# Fitting an antibody to the PNT domain of GABPα

Our target was the PNT domain of the human GA-binding protein alpha chain, an ETS-family transcription factor. The site was a largely helical surface, with loops alongside, that mixed charged and hydrophobic side chains.

Here is the target: AALEGYRKEQERLGIPYDPIQWSTDQVLHWVVWVMKEFSMTDIDLTTLNISGRELCSLNQEDFFQRVPRGEILWSHLELLRKYV

And here is the starting antibody Fv: VH: EVQLLESGGGLVQPGGSLRLSCAASGFTFSSSDMSWVRQAPGKGLEWVSSIDADSGETYYADSVKGRFTISRDNSKNTLYLQMNSLRAEDTAVYYCARLSDTTVTSSSVTYVWGQGTTVTVSS VL: QAVLTQPASLSASPGASASLTCTLRSGLHTDYRSFYWYQQKPGSPPQYLLRYFADSFKQQGSGVPSRFSGSKDASANAGILLISGLQSEDEADYYCMIEHGDGYVFGGGTKLTVL

Folding the sequences together gives this model.
């Protein structure tokens, strides 16, 4: 369900399936989409003003230090990367 | 204080070559993506080339692909643009610039441009 | 067809507002990209003004007054630079820029005259 929802958005906008290929704006689009889909209001977007390459280089510990309330984001990212 | 200073411009005949340099200071050059942007006399801004800090990947506008090569020397805090097979339409002021910053810790961001170096391609 | 289109010139009175548009080529979309804005005065290099991605994410250049702001007009497929409380020193060329492909694209620029 969550995977298919964003896959439709990726196809509509031409966003690569593999997050490592995302531009900084595509990372931000993904964060905003997840926030809207899961009714999140507590993510500071400035913490994720990074490229897909940099995003995908973060381990779980580094990600949560950067994004303390990012559990849904982390889980969704793992899902996207698993089913590339 | 953040500064970028270009050099190496001049007058050259069509088909000639020039190498531009850009000396950087006041910021961590080795972690910054860098770009060249040019402006022909009386015209607008045109992105020419960029180089990533981490990967070293290089990117070029179609108009310069195969003729220009961007490079950097992090030990000297210097960005370079090797320009070969120059044409009259390459005549411009060439700016060294930081066009984006993927690391932000505040709501205010500083991007810098150098003062430019002039390249004139004429018979 | 240019990727970004800006009107060549715009005039406005001191104290008024100016709305500078930066229109995307047909087939490109505003809702997943940043618009970067630069100011250039004669004889000087460009200076960064701001980046607008969304109301929830926007950045202001160091020392750039809050009377400069960004937005988008989805119906016009455009990024917008709004300058309120116009001052004579705001007379300049203004360029928008986006990430496009593997690089960047600038608009053609708008010459703003403050009369």
């Amino acid at each position: 369900a969550a995977l298919e929802g964003y896959r439709k958005e990726q196809e509509r906008l031409g966003i690569p399936y593999d997050p490592i290929q995302w531009s900084t704006d595509q990372v931000l689009h993904w964060v905003v989409w997840v926030m809207k889909e899961f009714s999140m209001t507590d993510i500071d977007l400035t913490t994720l003003n990074i490229s897909g390459r940099e995003l995908c280089s973060l381990n779980q510990e580094d990600f949560f230090q950067r994004v303390p309330r990012g559990e849904i984001l982390w889980s969704h990212l793992e899902l996207l990367r698993k089913y590339v | 204080e953040v500064q970028l200073l270009e050099s190496g411009g001049g007058l050259v005949q069509p088909g000639g070559s020039l190498r531009l340099s850009c000396a950087a200071s006041g910021f961590t050059f080795s972690s910054s993506d860098m770009s060249w942007v040019r402006q022909a006399p009386g015209k607008g801004l045109e992105w020419v080339s960029s180089i990533d800090a981490d990967s070293g990947e290089t990117y070029y506008a179609d108009s310069v692909k195969g003729r220009f090569t961007i490079s950097r020397d992090n030990s000297k805090n210097t960005l370079y643009l090797q320009m070969n097979s120059l044409r009259a339409e390459d005549t411009a002021v060439y700016y060294c610039a930081r066009l984006s910053d993927t690391t932000v810790t505040s709501s205010s961001v500083t991007y810098v441009w150098g003062q430019g170096t002039t390249v004139t391609v004429s018979s | 067809q240019a990727v970004l289109t800006q009107p060549a010139s715009l005039s406005a009175s001191p104290g008024a507002s100016a709305s500078l548009t930066c229109t995307l080529r047909s087939g490109l979309h505003t809702d997943y990209r940043s618009f970067y804005w630069y100011q250039q005065k004669p004889g000087s290099p460009p200076q960064y003004l701001l980046r607008y991605f969304a109301d929830s994410f926007k950045q202001q250049g160091s020392g750039v007054p809050s009377r400069f702001s960004g937005s988008k007009d989805a119906s016009a497929n455009a990024g917008i630079l709004l300058i309120s409380g116009l001052q004579s020193e705001d007379e300049a060329d203004y360029y928008c820029m986006i990430e496009h492909g593997d690089g960047y694209v600038f608009g053609g620029g708008t010459k703003l005259t403050v009369l």

Numbering runs sequentially along each chain. Antibody residues carry a VH or VL label, and unlabelled residues belong to the target. All the structures and binding outcomes came from computation, and none was measured.

Initially, VL Ser34 and VL Arg51 engaged target Asp25, VL Asp31 paired with Arg12, and three VL aromatic rings lay against the surface. CDR-H3 reached Asn49. Each variant was made from, and compared with, the best design so far, which I'll call the baseline.

## 1. VL p.Ser34Lys

VL p.Ser34Lys was predicted to be favorable for binding the target. This CDR-L1 serine had hydrogen-bonded to Asp25. Lysine kept the backbone hydrogen bond, added a salt bridge to Asp25, lay against Leu28 and hydrogen-bonded to Thr24 and Asn49. VL Arg51 lost its hold on Asp25 and Asn49, so the long, positive lysine apparently took over its role. This became the baseline.

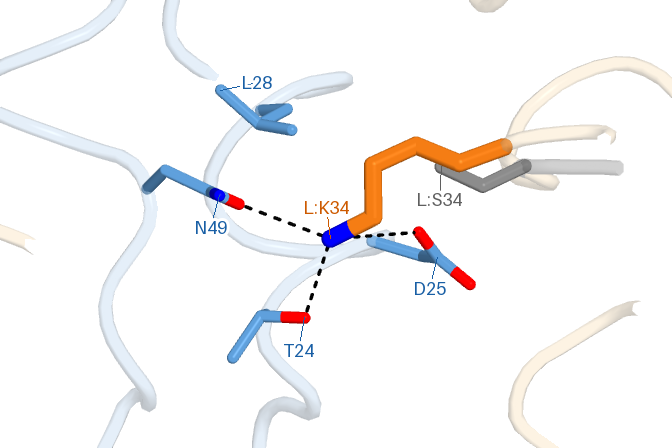
VL p.Ser34Lys, with the old side chain gray, the new one orange, and target Thr24, Asp25, Leu28 and Asn49 blue. Only one of the repeated predictions is pictured each time, with dashes for its possible hydrogen bonds; the text goes by what most predictions agree on, which may be fewer bonds.

## 2. VH p.Thr103Gly and VL p.Asp31Glu

For the variant with VH p.Thr103Gly and VL p.Asp31Glu, predicted affinity rose slightly. The CDR-H3 threonine had made no lasting contact, whereas glycine formed a backbone-to-backbone hydrogen bond with Asn49, perhaps through added flexibility. Glutamate preserved the Arg12 salt bridge and Leu13 packing. Neither change was tested alone, and both were carried forward.

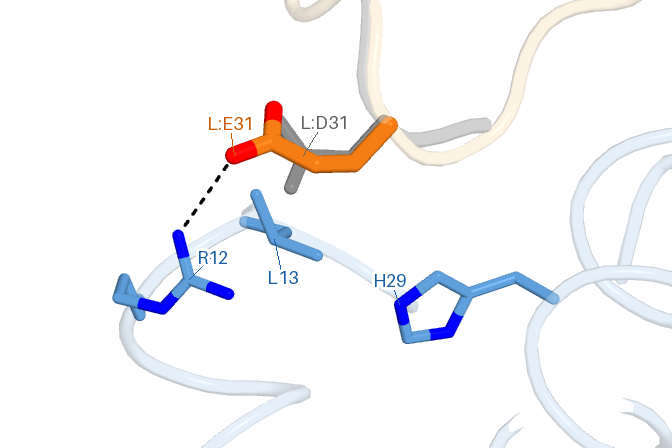
VL p.Asp31Glu with target Arg12, Leu13 and His29.

## 3. VL p.Tyr32Pro

The affinity prediction for VL p.Tyr32Pro showed no real departure from the baseline. Proline met the same residues as the CDR-L1 tyrosine: Leu13, Ile15, Asp25, Gln26 and His29. A compact ring apparently covered this patch about as well as a large aromatic one. The baseline stood.

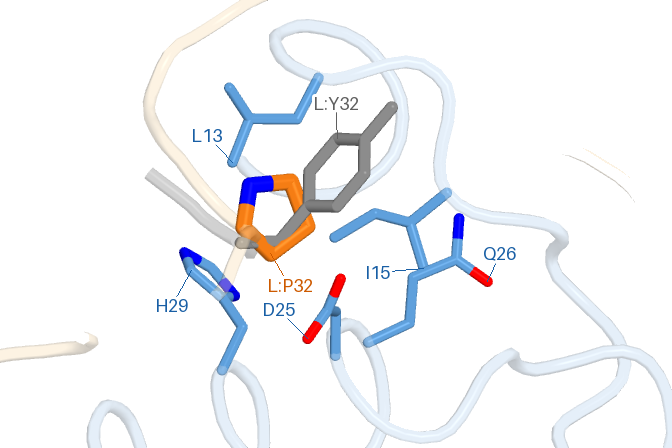
VL p.Tyr32Pro with target Leu13, Ile15, Asp25, Gln26 and His29.

## 4. VL p.Tyr32Asn and VL p.Phe53Ser

Together, VL p.Tyr32Asn and VL p.Phe53Ser were strongly unfavorable for modelled binding. The tyrosine had covered the patch we just saw, and the CDR-L2 phenylalanine had rested on Leu28, His29 and Val32. With smaller polar replacements, the antibody could not be placed reliably. Lost hydrophobic packing was a plausible cause, and the pair was dropped.

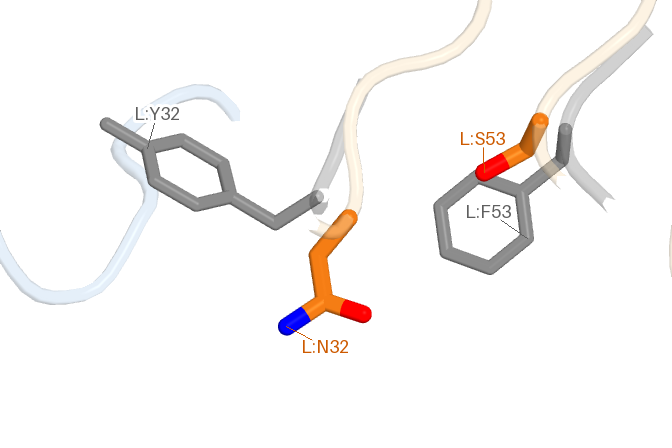
VL p.Tyr32Asn and VL p.Phe53Ser, with the old binder overlaid on the new pose and no target residue near enough to draw.

## 5. VH p.Glu57Asp, VL p.Tyr32Pro and VL p.Lys34Ser

With VH p.Glu57Asp, VL p.Tyr32Pro and VL p.Lys34Ser, computed affinity edged upward. The CDR-H2 aspartate brushed Arg53, where glutamate had lacked a stable partner. Proline retained packing against Leu13, Ile15 and His29. Serine gave up the lysine's salt bridge but hydrogen-bonded to Asp25, and VL Arg51 recovered Asp25 and Asn49, suggesting that either positive residue could serve there. Although VL Glu31 lost its contacts, all three changes entered the baseline.

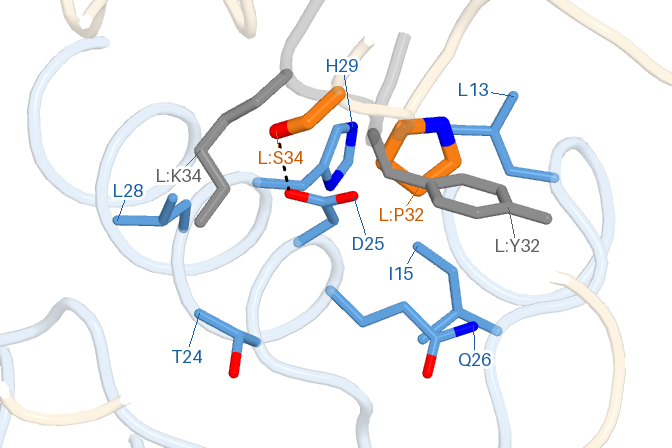
VL p.Tyr32Pro and VL p.Lys34Ser with target residues including Leu13, Ile15, Asp25 and His29.

## 6. VH p.Val104Ile and VL p.Arg33Tyr

The affinity prediction for VH p.Val104Ile with VL p.Arg33Tyr was a large improvement over the baseline. Valine had grazed Thr46 and Asn49, and isoleucine grazed only Thr46. Tyrosine, like the arginine before it, hardly reached Asp25. Nearby, VL Glu31 regained its Arg12 salt bridge but approached the like-charged Glu9, and VL Pro32 left Ile15. These contacts did not explain so large a gain. Both changes were kept.

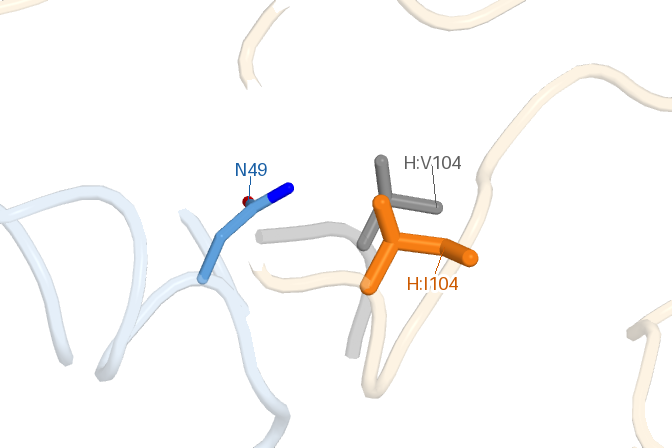
VH p.Val104Ile with target Asn49.

## 7. VH p.Thr102His, VH p.Ser107Tyr and VL p.Ser34Tyr

The combination of VH p.Thr102His, VH p.Ser107Tyr and VL p.Ser34Tyr was predicted to be highly unfavorable. Previously, VH Thr102 had skimmed the target, VH Ser107 had lacked a consistent contact, and VL Ser34 had hydrogen-bonded to Asp25. Bulky rings may have crowded the interface, but no trustworthy pose emerged to show where. The baseline was retained.

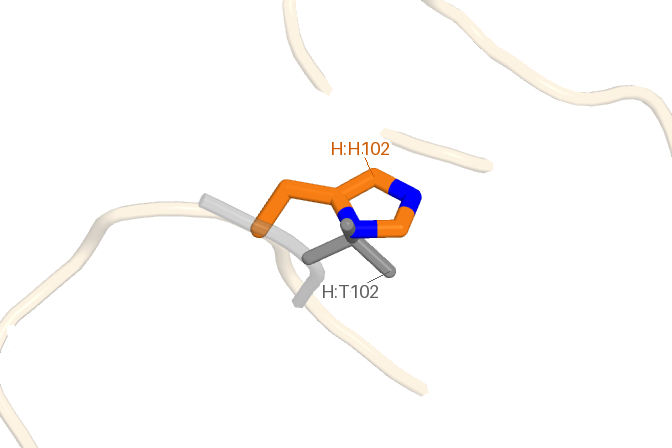
VH p.Thr102His, with the old binder overlaid on the new pose and no target residue within drawing range.

## 8. VL p.Phe53Val and VL p.Ser56Trp

For VL p.Phe53Val with VL p.Ser56Trp, expected affinity fell steeply. In CDR-L2, phenylalanine had covered Asp25, Leu28 and His29, while serine had just reached Val32 and Leu45. The new binding arrangement was uncertain. Valine may have been too short, tryptophan too large, or both, and neither was kept.

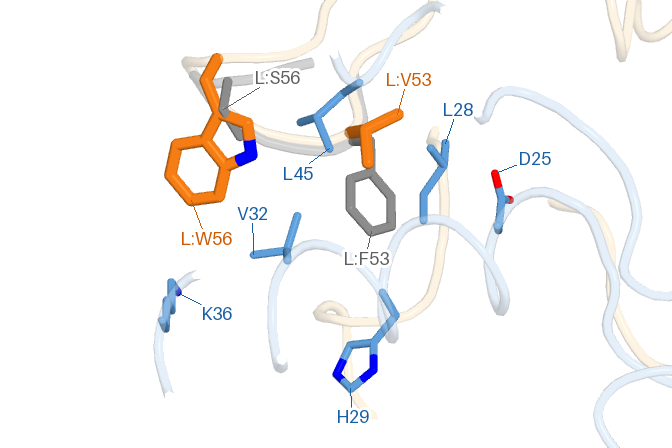
VL p.Phe53Val and VL p.Ser56Trp with target Asp25, Leu28, His29, Val32, Lys36 and Leu45.

## 9. VH p.Ser55Glu, VL p.Glu31His and VL p.Ser34Lys

The affinity prediction for VH p.Ser55Glu, VL p.Glu31His and VL p.Ser34Lys was a large decline from the baseline. The new glutamate turned a glancing contact with Arg53 into a salt bridge, and lysine again replaced VL Arg51 at Asp25 and Asn49. Histidine, however, lost the Arg12 salt bridge and Leu13 packing. Since lysine had helped earlier, losing the acid at VL 31 was a reasonable suspect, though this variant did not isolate it. The set was discarded.

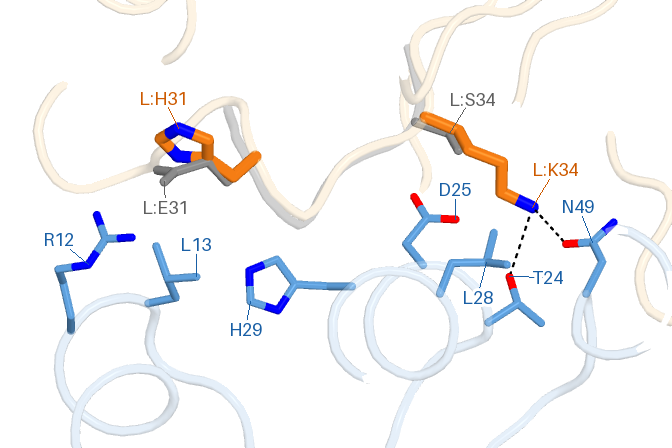
VL p.Glu31His and VL p.Ser34Lys with target residues including Arg12, Leu13, Asp25 and Asn49.

## 10. VH p.Asp101Phe, VH p.Thr105Tyr and VL p.Ser34Glu

Combining VH p.Asp101Phe, VH p.Thr105Tyr and VL p.Ser34Glu was very unfavorable for computed binding. The two CDR-H3 residues had made little or no contact, while serine had hydrogen-bonded to Asp25. Glutamate could have repelled that aspartate, and the aromatics could have disturbed the loop, but the complex was too uncertain to tell. Nothing was carried forward.

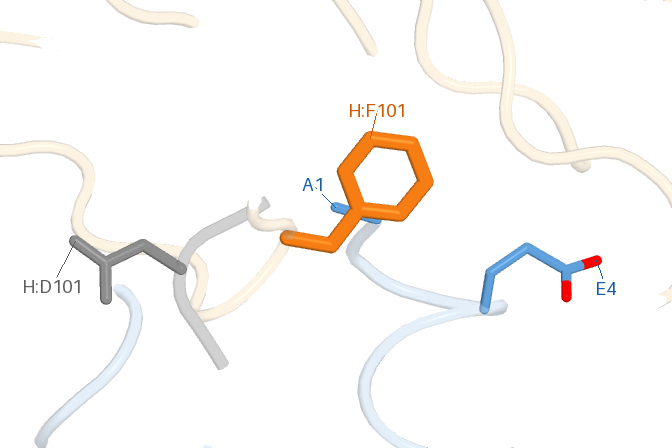
VH p.Asp101Phe with target Ala1 and Glu4, the old binder overlaid on the new pose.

## 11. VH p.Asp57Ser and VH p.Ile104Val

With VH p.Asp57Ser and VH p.Ile104Val, predicted affinity stayed about level. Serine lost the salt bridge that aspartate had by then formed with Arg53, but VH Asp54 and VH Tyr59 engaged that arginine, possibly compensating. Valine, like isoleucine, made only faint contact. This hinted, without proving it, that VL Tyr33 had mattered more than the isoleucine in variant 6. The baseline held.

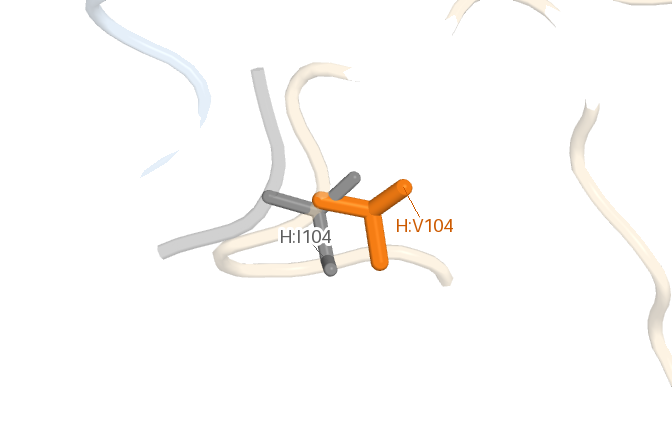
VH p.Ile104Val, with no target residue close enough to draw.

## 12. VH p.Thr102Lys, VH p.Ile104Pro and VL p.Glu99His

The affinity prediction for VH p.Thr102Lys, VH p.Ile104Pro and VL p.Glu99His was a slight improvement. Lysine kept the threonine's light contacts, including Glu54, and added Ser51, while proline lost the faint touch on Thr46. In CDR-L3, glutamate had sat near the negative Asp25, whereas histidine brushed Ser23 and Asp25 without that charge. Reduced repulsion may have contributed, and all three changes joined the baseline.

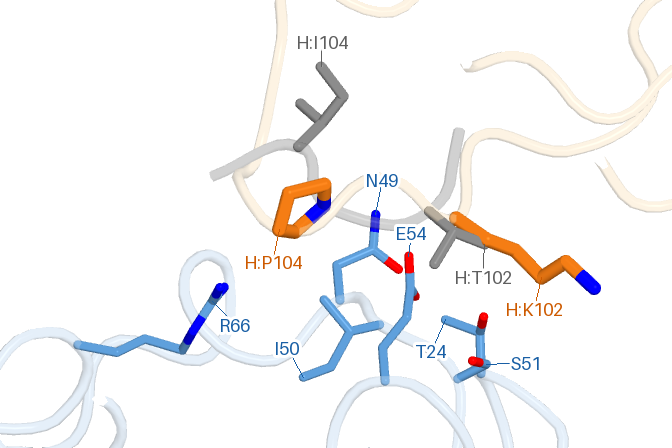
VH p.Thr102Lys and VH p.Ile104Pro with target Thr24, Asn49, Ile50, Ser51, Glu54 and Arg66.

## 13. VH p.Pro104Val, VH p.Ser106Asp and VL p.Ser56Ala

VH p.Pro104Val, VH p.Ser106Asp and VL p.Ser56Ala together had essentially no effect on modelled binding. Neither proline nor valine held the target, aspartate lost a marginal contact with Thr46, and alanine grazed Leu45 as serine had. These side chains appeared peripheral, and the changes were not adopted.

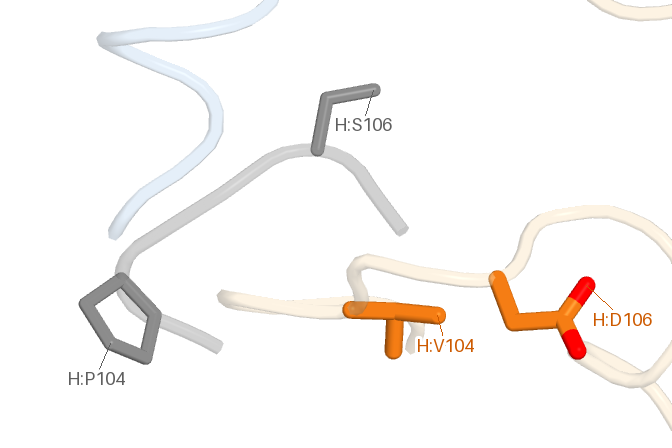
VH p.Pro104Val and VH p.Ser106Asp, with the old binder overlaid on the new pose and no target residue near enough to show.

## 14. VH p.Pro104Asp and VL p.His29Leu

For VH p.Pro104Asp with VL p.His29Leu, computed affinity remained roughly level. Unlike proline, aspartate reached Thr46 and Asn49, but only just. Leucine lay against target Leu13 as the CDR-L1 histidine had, suggesting that either could supply this packing. The baseline stayed in place.

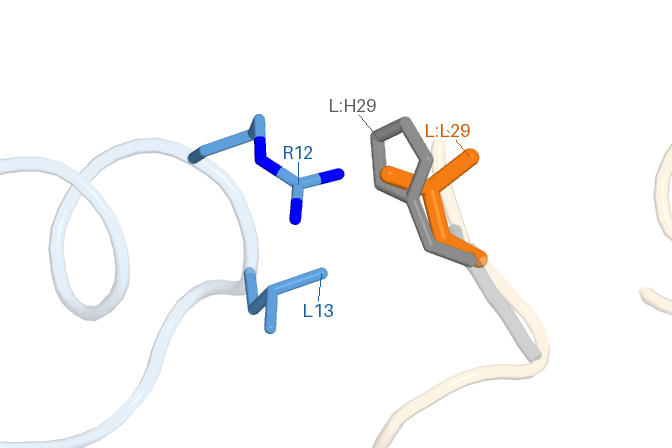
VL p.His29Leu with target Arg12 and Leu13.

## What the predictions favored

The best design was variant 12, with a confidently modelled interface and far better predicted binding than the start. Its VH carried p.Glu57Asp, p.Thr102Lys, p.Thr103Gly and p.Val104Pro, and its VL carried p.Asp31Glu, p.Tyr32Pro, p.Arg33Tyr and p.Glu99His.

Here is its sequence: VH: EVQLLESGGGLVQPGGSLRLSCAASGFTFSSSDMSWVRQAPGKGLEWVSSIDADSGDTYYADSVKGRFTISRDNSKNTLYLQMNSLRAEDTAVYYCARLSDKGPTSSSVTYVWGQGTTVTVSS VL: QAVLTQPASLSASPGASASLTCTLRSGLHTEPYSFYWYQQKPGSPPQYLLRYFADSFKQQGSGVPSRFSGSKDASANAGILLISGLQSEDEADYYCMIHHGDGYVFGGGTKLTVL

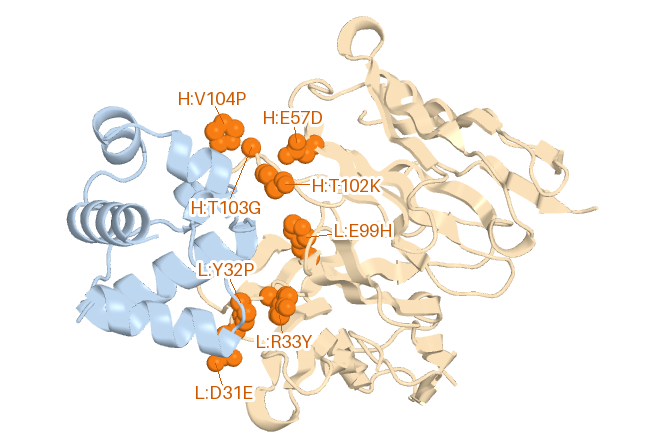
The final complex, with the target pale blue, the binder pale orange and side chains that differ from the start as orange spheres.

So what did this target want? The predictions favored an interface carried mainly by VL. Target Asp25 took hydrogen bonds and a positive partner, supplied by VL Ser34 with VL Arg51, or in an earlier setting by VL Lys34. Around it, VL Phe53 and VL Phe57 covered the Leu28 region, while proline or tyrosine at VL 32 covered Leu13 and His29. Acids faced the target's arginines: VL Glu31 at Arg12 and, more replaceably, VH Asp57 at Arg53. VL Tyr33 accompanied the largest gain for unclear reasons, and VH 104 tolerated varied side chains.

The warnings all came from combined changes, so they remained inferences. The predictions argued against shrinking VL Phe53, removing the acid at VL 31, putting a bulky ring or a negative charge at VL 34, and loading CDR-H3 or VL 56 with large aromatics.